Student: The target is a rhodanese domain-containing protein from Peronosporaceae, with this sequence: MPTPEELLAVERISAEDLAAALRSDAEHPVVVDVRNEDYELLGHIVDAEHLPSATFKEDADVDALVAKFGSKQNIVFHCGHSNTRGPTCALRFIERAEAAGVKTHVRVLAGGFADFAEKFSGSTDLVTPPSKPTDAE

The starting minibinder is: SKRLRRIHRLLREAKELINTIIRHIEKDKRILKKLKSKKKRKYTKEYIEEYQRFLKYIQDFYRKVAAELN

The two are predicted to dock like this:
Amino acid sequence: MPTPEELLAVERISAEDLAAALRSDAEHPVVVDVRNEDYELLGHIVDAEHLPSATFKEDADVDALVAKFGSKQNIVFHCGHSNTRGPTCALRFIERAEAAGVKTHVRVLAGGFADFAEKFSGSTDLVTPPSKPTDAE
Amino acid sequence: SKRLRRIHRLLREAKELINTIIRHIEKDKRILKKLKSKKKRKYTKEYIEEYQRFLKYIQDFYRKVAAELN
């Protein structure tokens, strides 16, 4: 687990700024969703890469992701609320990117999917709804 | 001094994170009370437990940094 100081230092992007970036004509950030079953159960950001947090445990697996995404200059990690798993995975990616000499701009979505969905779930260009809406009633 | 500014920055940032985590736990607890789906209830409960452990981790850090001022 990263130190509290490391977790506090990781750069964040707001839901509003991410939404604007995803709607821009410029190159979109790669969005990495590190959730498990909630990717399907709660819906997800459109075109997000679903890479559950366990994927970031082994250096070799993270090095492969750096090779795959390192040419993308903007990468945004998130989990449910982006307090633990999102920042942890982002810091792992940063560590391996630095070891490989790869420069990327890594940020964490502030408030995670919970905040993003609260603000944008009605926008189907941004949020793919759950495949079976048998929820919260 | 540079050391004191770093300590004050860490305390401020950790406090903001602590408050954010507390709000998320409280929101998830309210959601849990209204959820009927067994799967979603289990999932939400696991989230709350994860965040409670993380809250303690950051609170312990806050206390350690604050002790450096006293």
């Amino acid at each position: 687990m990263p130190t509290p100081e490391e977790l506090l230092a990781v750069e964040r992007i707001s839901a509003e700024d991410l939404a604007a970036a995803l709607r821009s004509d410029a190159e979109h950030p790669v969005v990495v969703d590190v959730r498990n079953e909630d990717y399907e159960l709660l819906g997800h950001i459109v075109d997000a890469e679903h890479l559950p947090s366990a994927t970031f445990k082994e250096d070799a697996d993270v090095d492969a992701l750096v090779a795959k995404f390192g040419s993308k200059q903007n990468i945004v990690f998130h989990c449910g609320h982006s307090n633990t798993r999102g920042p942890t995975c982002a810091l792992r990616f940063i560590e391996r990117a630095e070891a490989a000499g790869v420069k990327t701009h890594v940020r964490v979505l502030a408030g995670g999917f919970a905040d993003f969905a609260e603000k944008f779930s009605g926008s189907t260009d941004l949020v793919t709804p759950p495949s079976k809406p048998t929820d919260a009633e | 001094s540079k050391r004191l500014r770093r300590i004050h920055r860490l305390l401020r940032e950790a406090k903001e994170l602590i408050n954010t985590i507390i709000r998320h736990i409280e929101k998830d607890k309210r959601i849990l009370k209204k959820l009927k789906s067994k799967k979603k209830r289990k999932y939400t409960k696991e989230y709350i437990e994860e965040y409670q452990r993380f809250l303690k981790y950051i609170q312990d850090f806050y206390r350690k940094v604050a002790a450096e001022l006293n």

Every structure and binding outcome here is computed, and none is measured.

How does the binder substitution F61E fare?

Tutor: Predicted affinity decreases sharply. F61, on the binder's second helix, lies against the target's P4 and E5, whereas the mutant cannot be placed on the target with confidence. Glutamate probably suits this spot poorly because it removes a nonpolar ring and brings a negative charge toward E5. F61 stays.

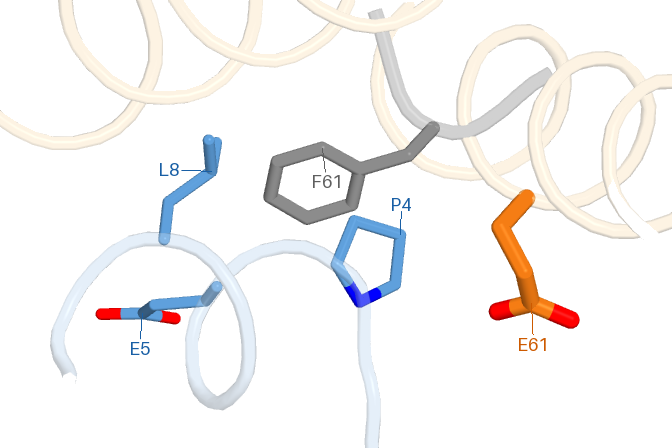
F61E near the target's P4, E5 and L8, with the old side chain in gray, the new one in orange and target residues in blue. The close-ups each come from a single predicted structure, whose polar contacts are dashed; the text counts only contacts that most of the models share.

Student: What about R6N, on the first helix?

Tutor: The calculation finds little difference. R6 forms a salt bridge with the target's E5, while asparagine makes no lasting contact. Elsewhere, the binder's Y47 gains packing against the target's G80. The salt bridge appears dispensable, but the starting sequence remains the best design so far.

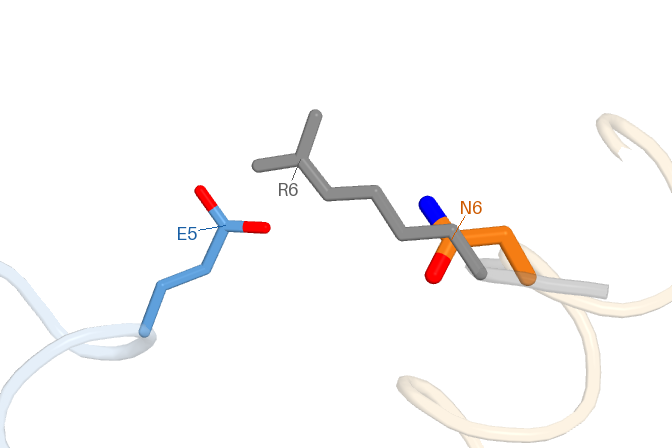
R6N shown with the target's E5.

Student: What does E50Y do?

Tutor: It brings a large predicted loss and is dropped. E50, on the second helix, hydrogen-bonds to the target's T84 and pairs with the charge of its R85. With tyrosine, no reliable binding arrangement emerges, so the contacts cannot tell us whether the lost interactions or the bulky ring are responsible.

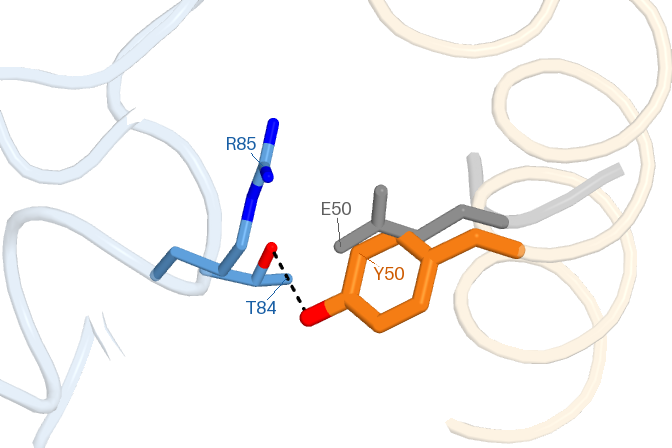
E50Y beside the target's T84 and R85.

Student: And K40W, earlier in that helix?

Tutor: This mutant is inferior by the score. K40 rests against the target's D135, and with tryptophan the binder's placement becomes uncertain. A flexible, charged side chain may suit the target's acidic tail better than a rigid aromatic one, though that is only an inference. Lysine is kept.

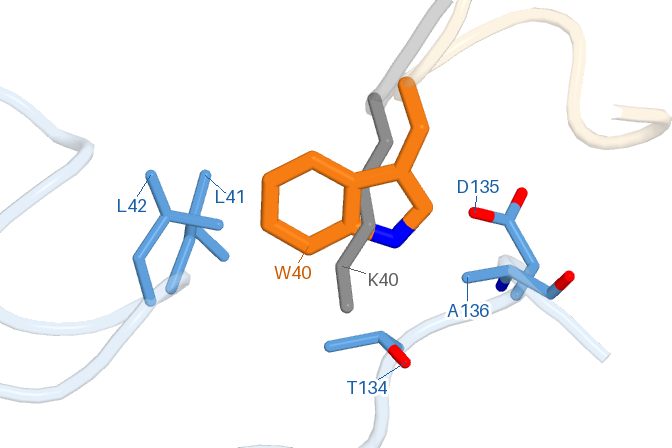
K40W with the target's L41, L42 and D135.

Student: How does I58M compare?

Tutor: Predicted affinity increases. On the second helix, I58 touches the target's P4, while methionine reaches both P4 and L8. Its longer, unbranched chain plausibly fits this nonpolar patch better. The binder's D28 also gains a hydrogen bond to the target's H81, while its Y47 loses one to the backbone of target G80. This mutant becomes the best design so far.

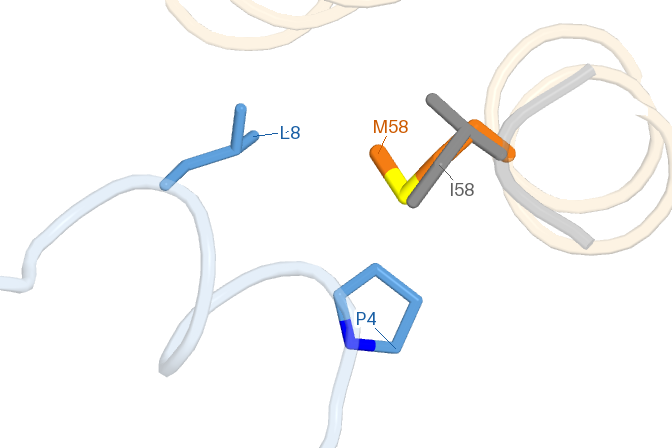
I58M next to the target's P4 and L8.

Student: With M58 in place, what comes of L17F?

Tutor: The calculation favors it, so it is carried forward too. Both leucine and phenylalanine at this first-helix position sit against the target's L8. The larger ring may cover that leucine more fully, but the contact partner is the same and does not itself explain the gain.

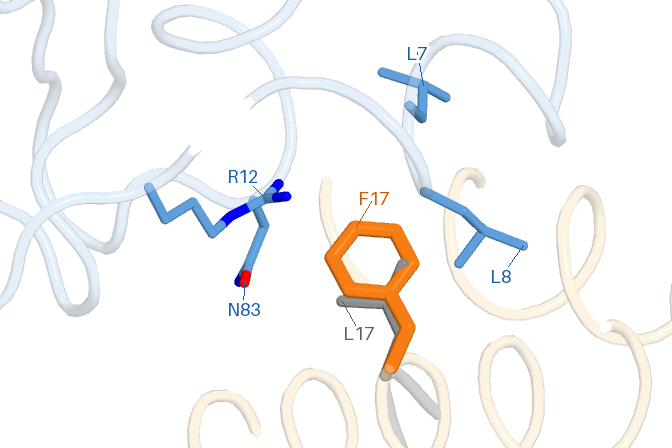
L17F among the target's L7, L8, R12 and N83.

Student: What happens with F61Y?

Tutor: It is strongly disfavored by the calculation. Tyrosine keeps the contact with the target's P4 but loses the one with E5. The binder's E13 and M58 also come away from the target's L8, although its F17 now touches target N83. The added hydroxyl may be hard to accommodate, disturbing the neighboring packing. Phenylalanine stays.

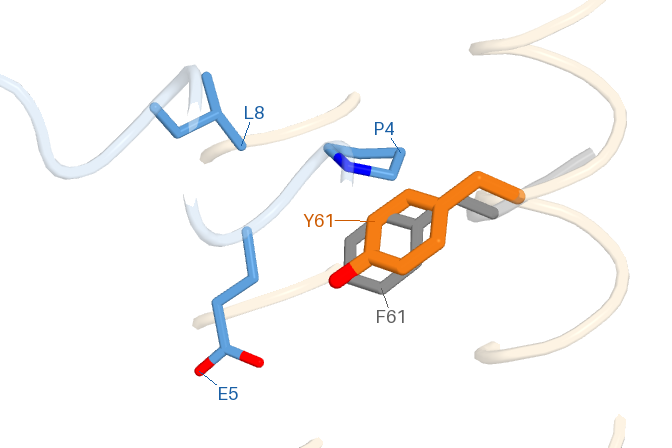
F61Y with the target's P4, E5 and L8.

Student: And A14F, on the first helix?

Tutor: Predicted affinity decreases steeply, and A14 is retained. Alanine only grazes the target's L8, whereas phenylalanine contacts P4, E5 and L8. Meanwhile, the binder's E13 loses L8, its F17 gains target L7 and N83, and hydrogen bonds from its Y43 and Y47 shift or disappear. The ring may wedge into a space that is already filled: added contacts need not mean a better fit.

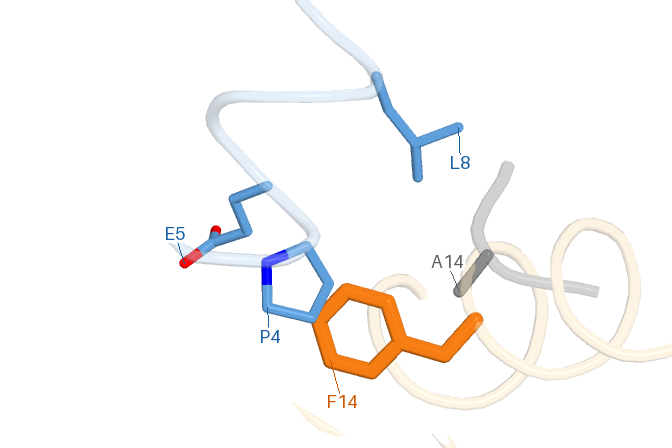
A14F facing the target's P4, E5 and L8.

Student: What is the result for Y51N?

Tutor: A large predicted gain. Y51, on the second helix, lies against the target's H81 and N83 and hydrogen-bonds to the H81 backbone. Asparagine instead hydrogen-bonds to N83. The binder's F17 also reaches N83, and its Y43 gains a bond to the backbone of target E37 and packing on target D38, which binder Y47 gives up. A smaller polar residue probably lets the binder settle better against this loop. Y51N joins I58M and L17F.

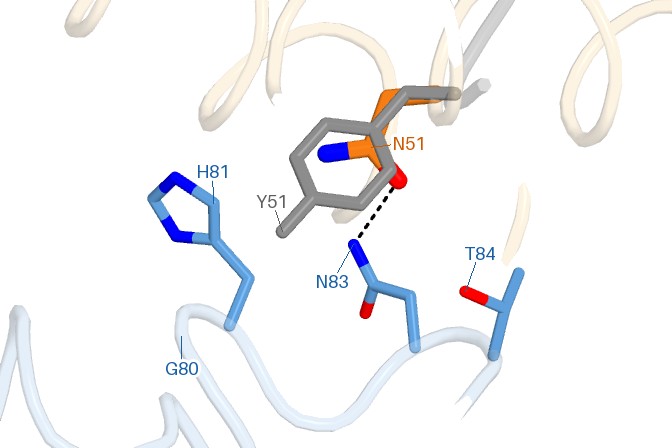
Y51N by the target's G80, H81, N83 and T84.

Student: How does F61I do on that background?

Tutor: It is far inferior by the score and is set aside. Isoleucine touches the target's P4 but not E5, and the binder's M58 again loses the target's L8. Being nonpolar is evidently not enough here. Taken with glutamate and tyrosine, this suggests a preference for a flat ring without a polar tip.

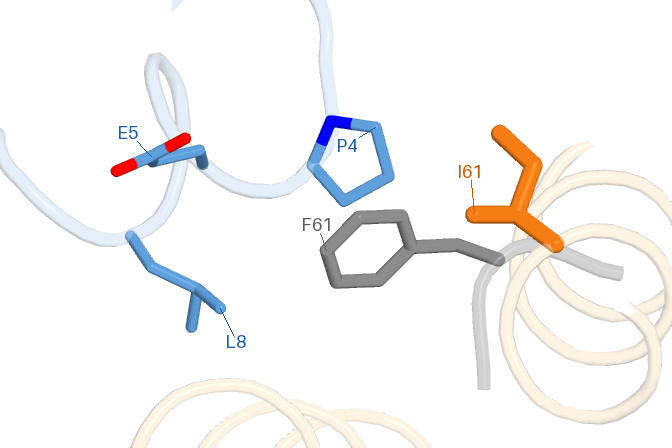
F61I alongside the target's P4, E5 and L8.

Student: What about K38V?

Tutor: Predicted affinity is essentially unchanged. K38, early in the second helix, only brushes the target's E137, and valine has no persistent partner. The position seems to contribute little, and the substitution is not adopted.

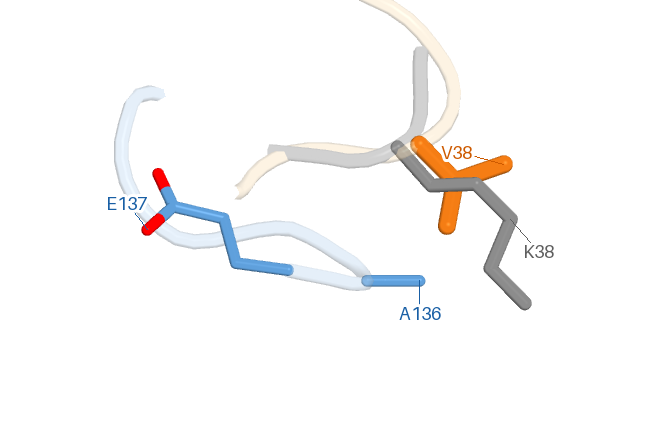
K38V near the target's A136 and E137.

Student: Where does F54T land?

Tutor: It is superior by the score. F54, on the second helix, contacts the target's L7, N83 and T84, and threonine trades that packing for a hydrogen bond to T84. The binder's F17 now reaches L7 and its I21 reaches N83, while its E50 goes from hydrogen-bonding with T84 to resting against it. Removing the ring may let the first helix take over the packing while threonine serves the polar loop. The best design so far now includes F54T.

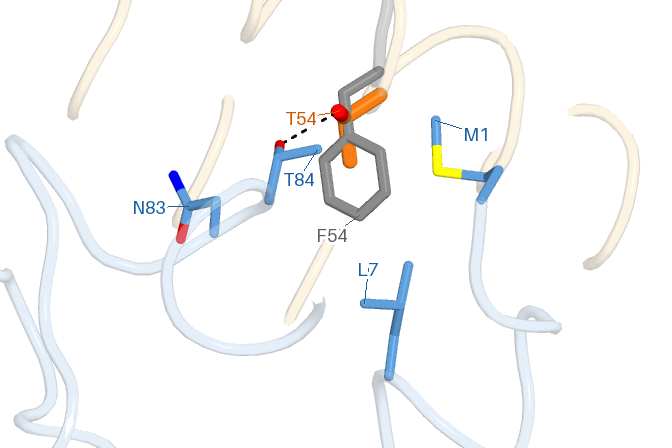
F54T amid the target's M1, L7, N83 and T84.

Student: What does Y57I change?

Tutor: The calculation has no clear preference. Y57, on the second helix, covers the target's M1, P4 and L7 and hydrogen-bonds to the backbone of its P2. Isoleucine keeps only the M1 contact. The contacts do not explain why losing so much costs so little. Y57 remains.

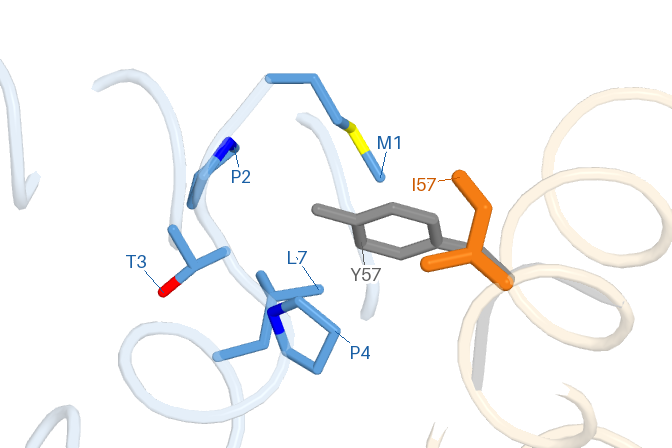
Y57I with the target's M1, P2, P4 and L7.

Student: And Y47D?

Tutor: It comes out about level by the score. Y47, also on the second helix, hydrogen-bonds to the target's D38 and leans on its G80 and H81. Aspartate forms a salt bridge with the target's R85 but sits close to the negative D38, so attraction and repulsion may offset each other. Tyrosine is kept.

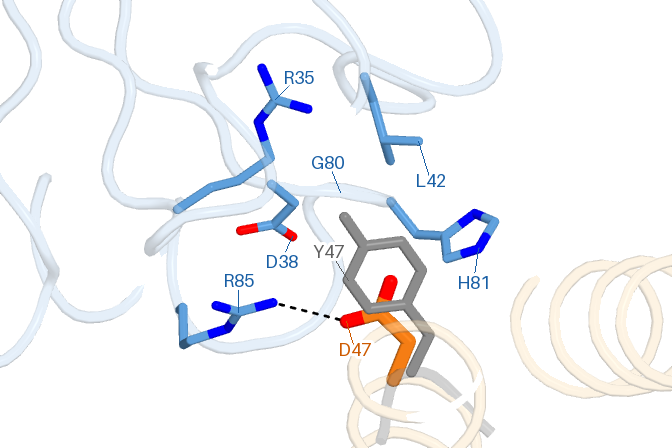
Y47D among the target's D38, G80, H81 and R85.

Student: How does F17Y turn out?

Tutor: There is no appreciable predicted gain or loss. Tyrosine preserves the packing on the target's L7 and L8, and it hydrogen-bonds to target R12 and the backbone of N83, a residue phenylalanine simply rests against. Those bonds may only repay the cost of taking a hydroxyl out of water. F17 stays.

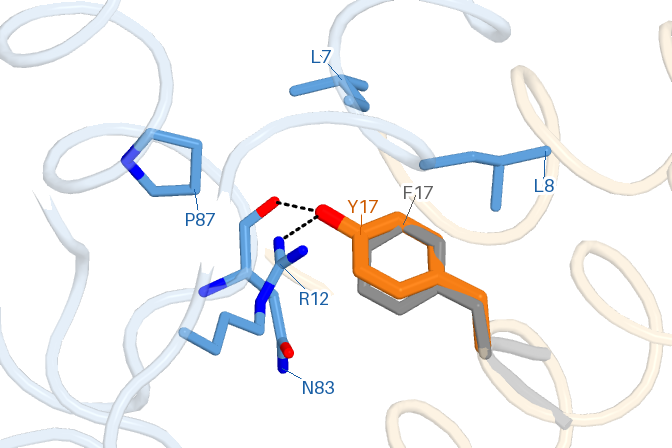
F17Y beside the target's L7, L8, R12 and N83.

Student: What about the charge reversal E50K?

Tutor: Predicted affinity holds roughly steady, and E50 is retained. Glutamate touches the target's T84 and forms a salt bridge with its R85, whereas lysine puts a positive charge near that arginine. The salt bridge therefore seems unnecessary in this design. The loss with E50Y may have more to do with the ring, although that mutant has a different background.

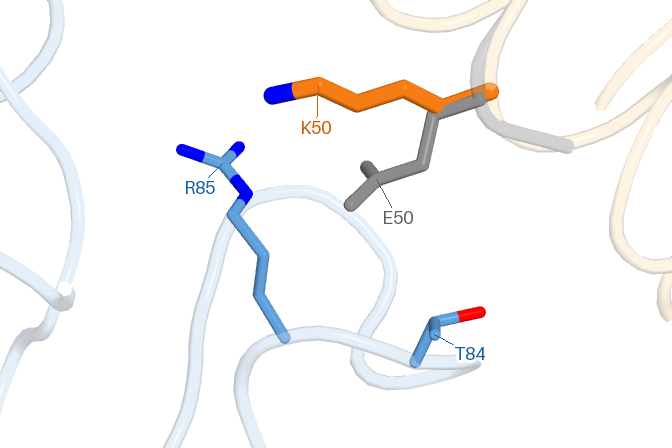
E50K next to the target's T84 and R85.

Student: And R53D?

Tutor: It is neither favored nor disfavored by the calculation. At this second-helix position, neither arginine nor aspartate keeps a contact with the target, which probably explains the indifference to charge. R53 is left in place.

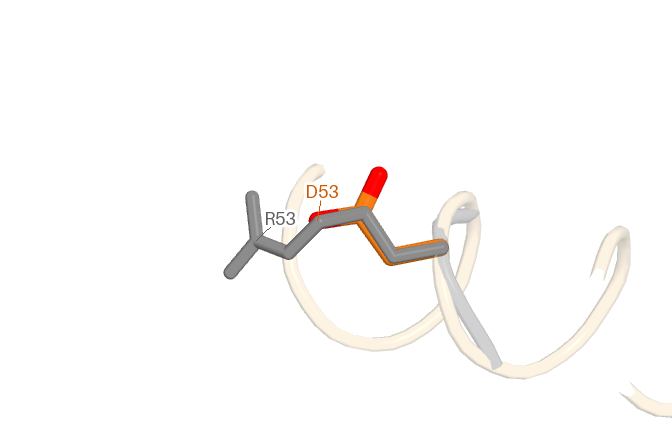
R53D, with no target residue close enough to be drawn.

Student: Which design is best overall?

Tutor: The one carrying L17F+Y51N+F54T+I58M. It is far superior to the start by the score, and its interface is predicted with confidence. Its sequence is: SKRLRRIHRLLREAKEFINTIIRHIEKDKRILKKLKSKKKRKYTKEYIEENQRTLKYMQDFYRKVAAELN

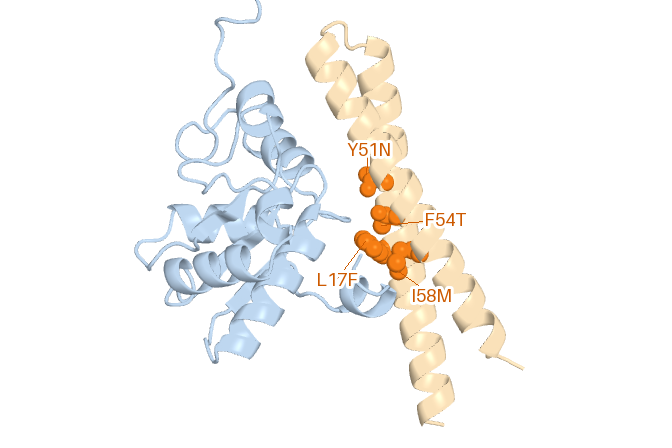
The whole final complex, with the target in pale blue, the binder in pale orange and side chains that differ from the start as orange spheres.

Student: So what does this target want from a binder?

Tutor: The predictions favor well-fitted nonpolar side chains against the target's P4, L7 and L8. On the binder, that means phenylalanine at 61, methionine at 58 and an aromatic ring at 17, where phenylalanine and tyrosine do about equally well. Against the target's N83 and T84, they favor small hydrogen-bonding residues over large rings: asparagine at binder position 51 and threonine at 54.

The calculation tolerates the substitutions at binder positions 6, 38, 47, 53 and 57, as well as lysine at 50, so a modelled salt bridge or hydrogen bond is not always important. It disfavors replacing F61 with glutamate, tyrosine or isoleucine, and it disfavors the bulky rings of A14F, K40W and E50Y. Overall, the predictions favor keeping position 14 small, covering the target's nonpolar patch without crowding it, and meeting the neighboring loop with short polar side chains.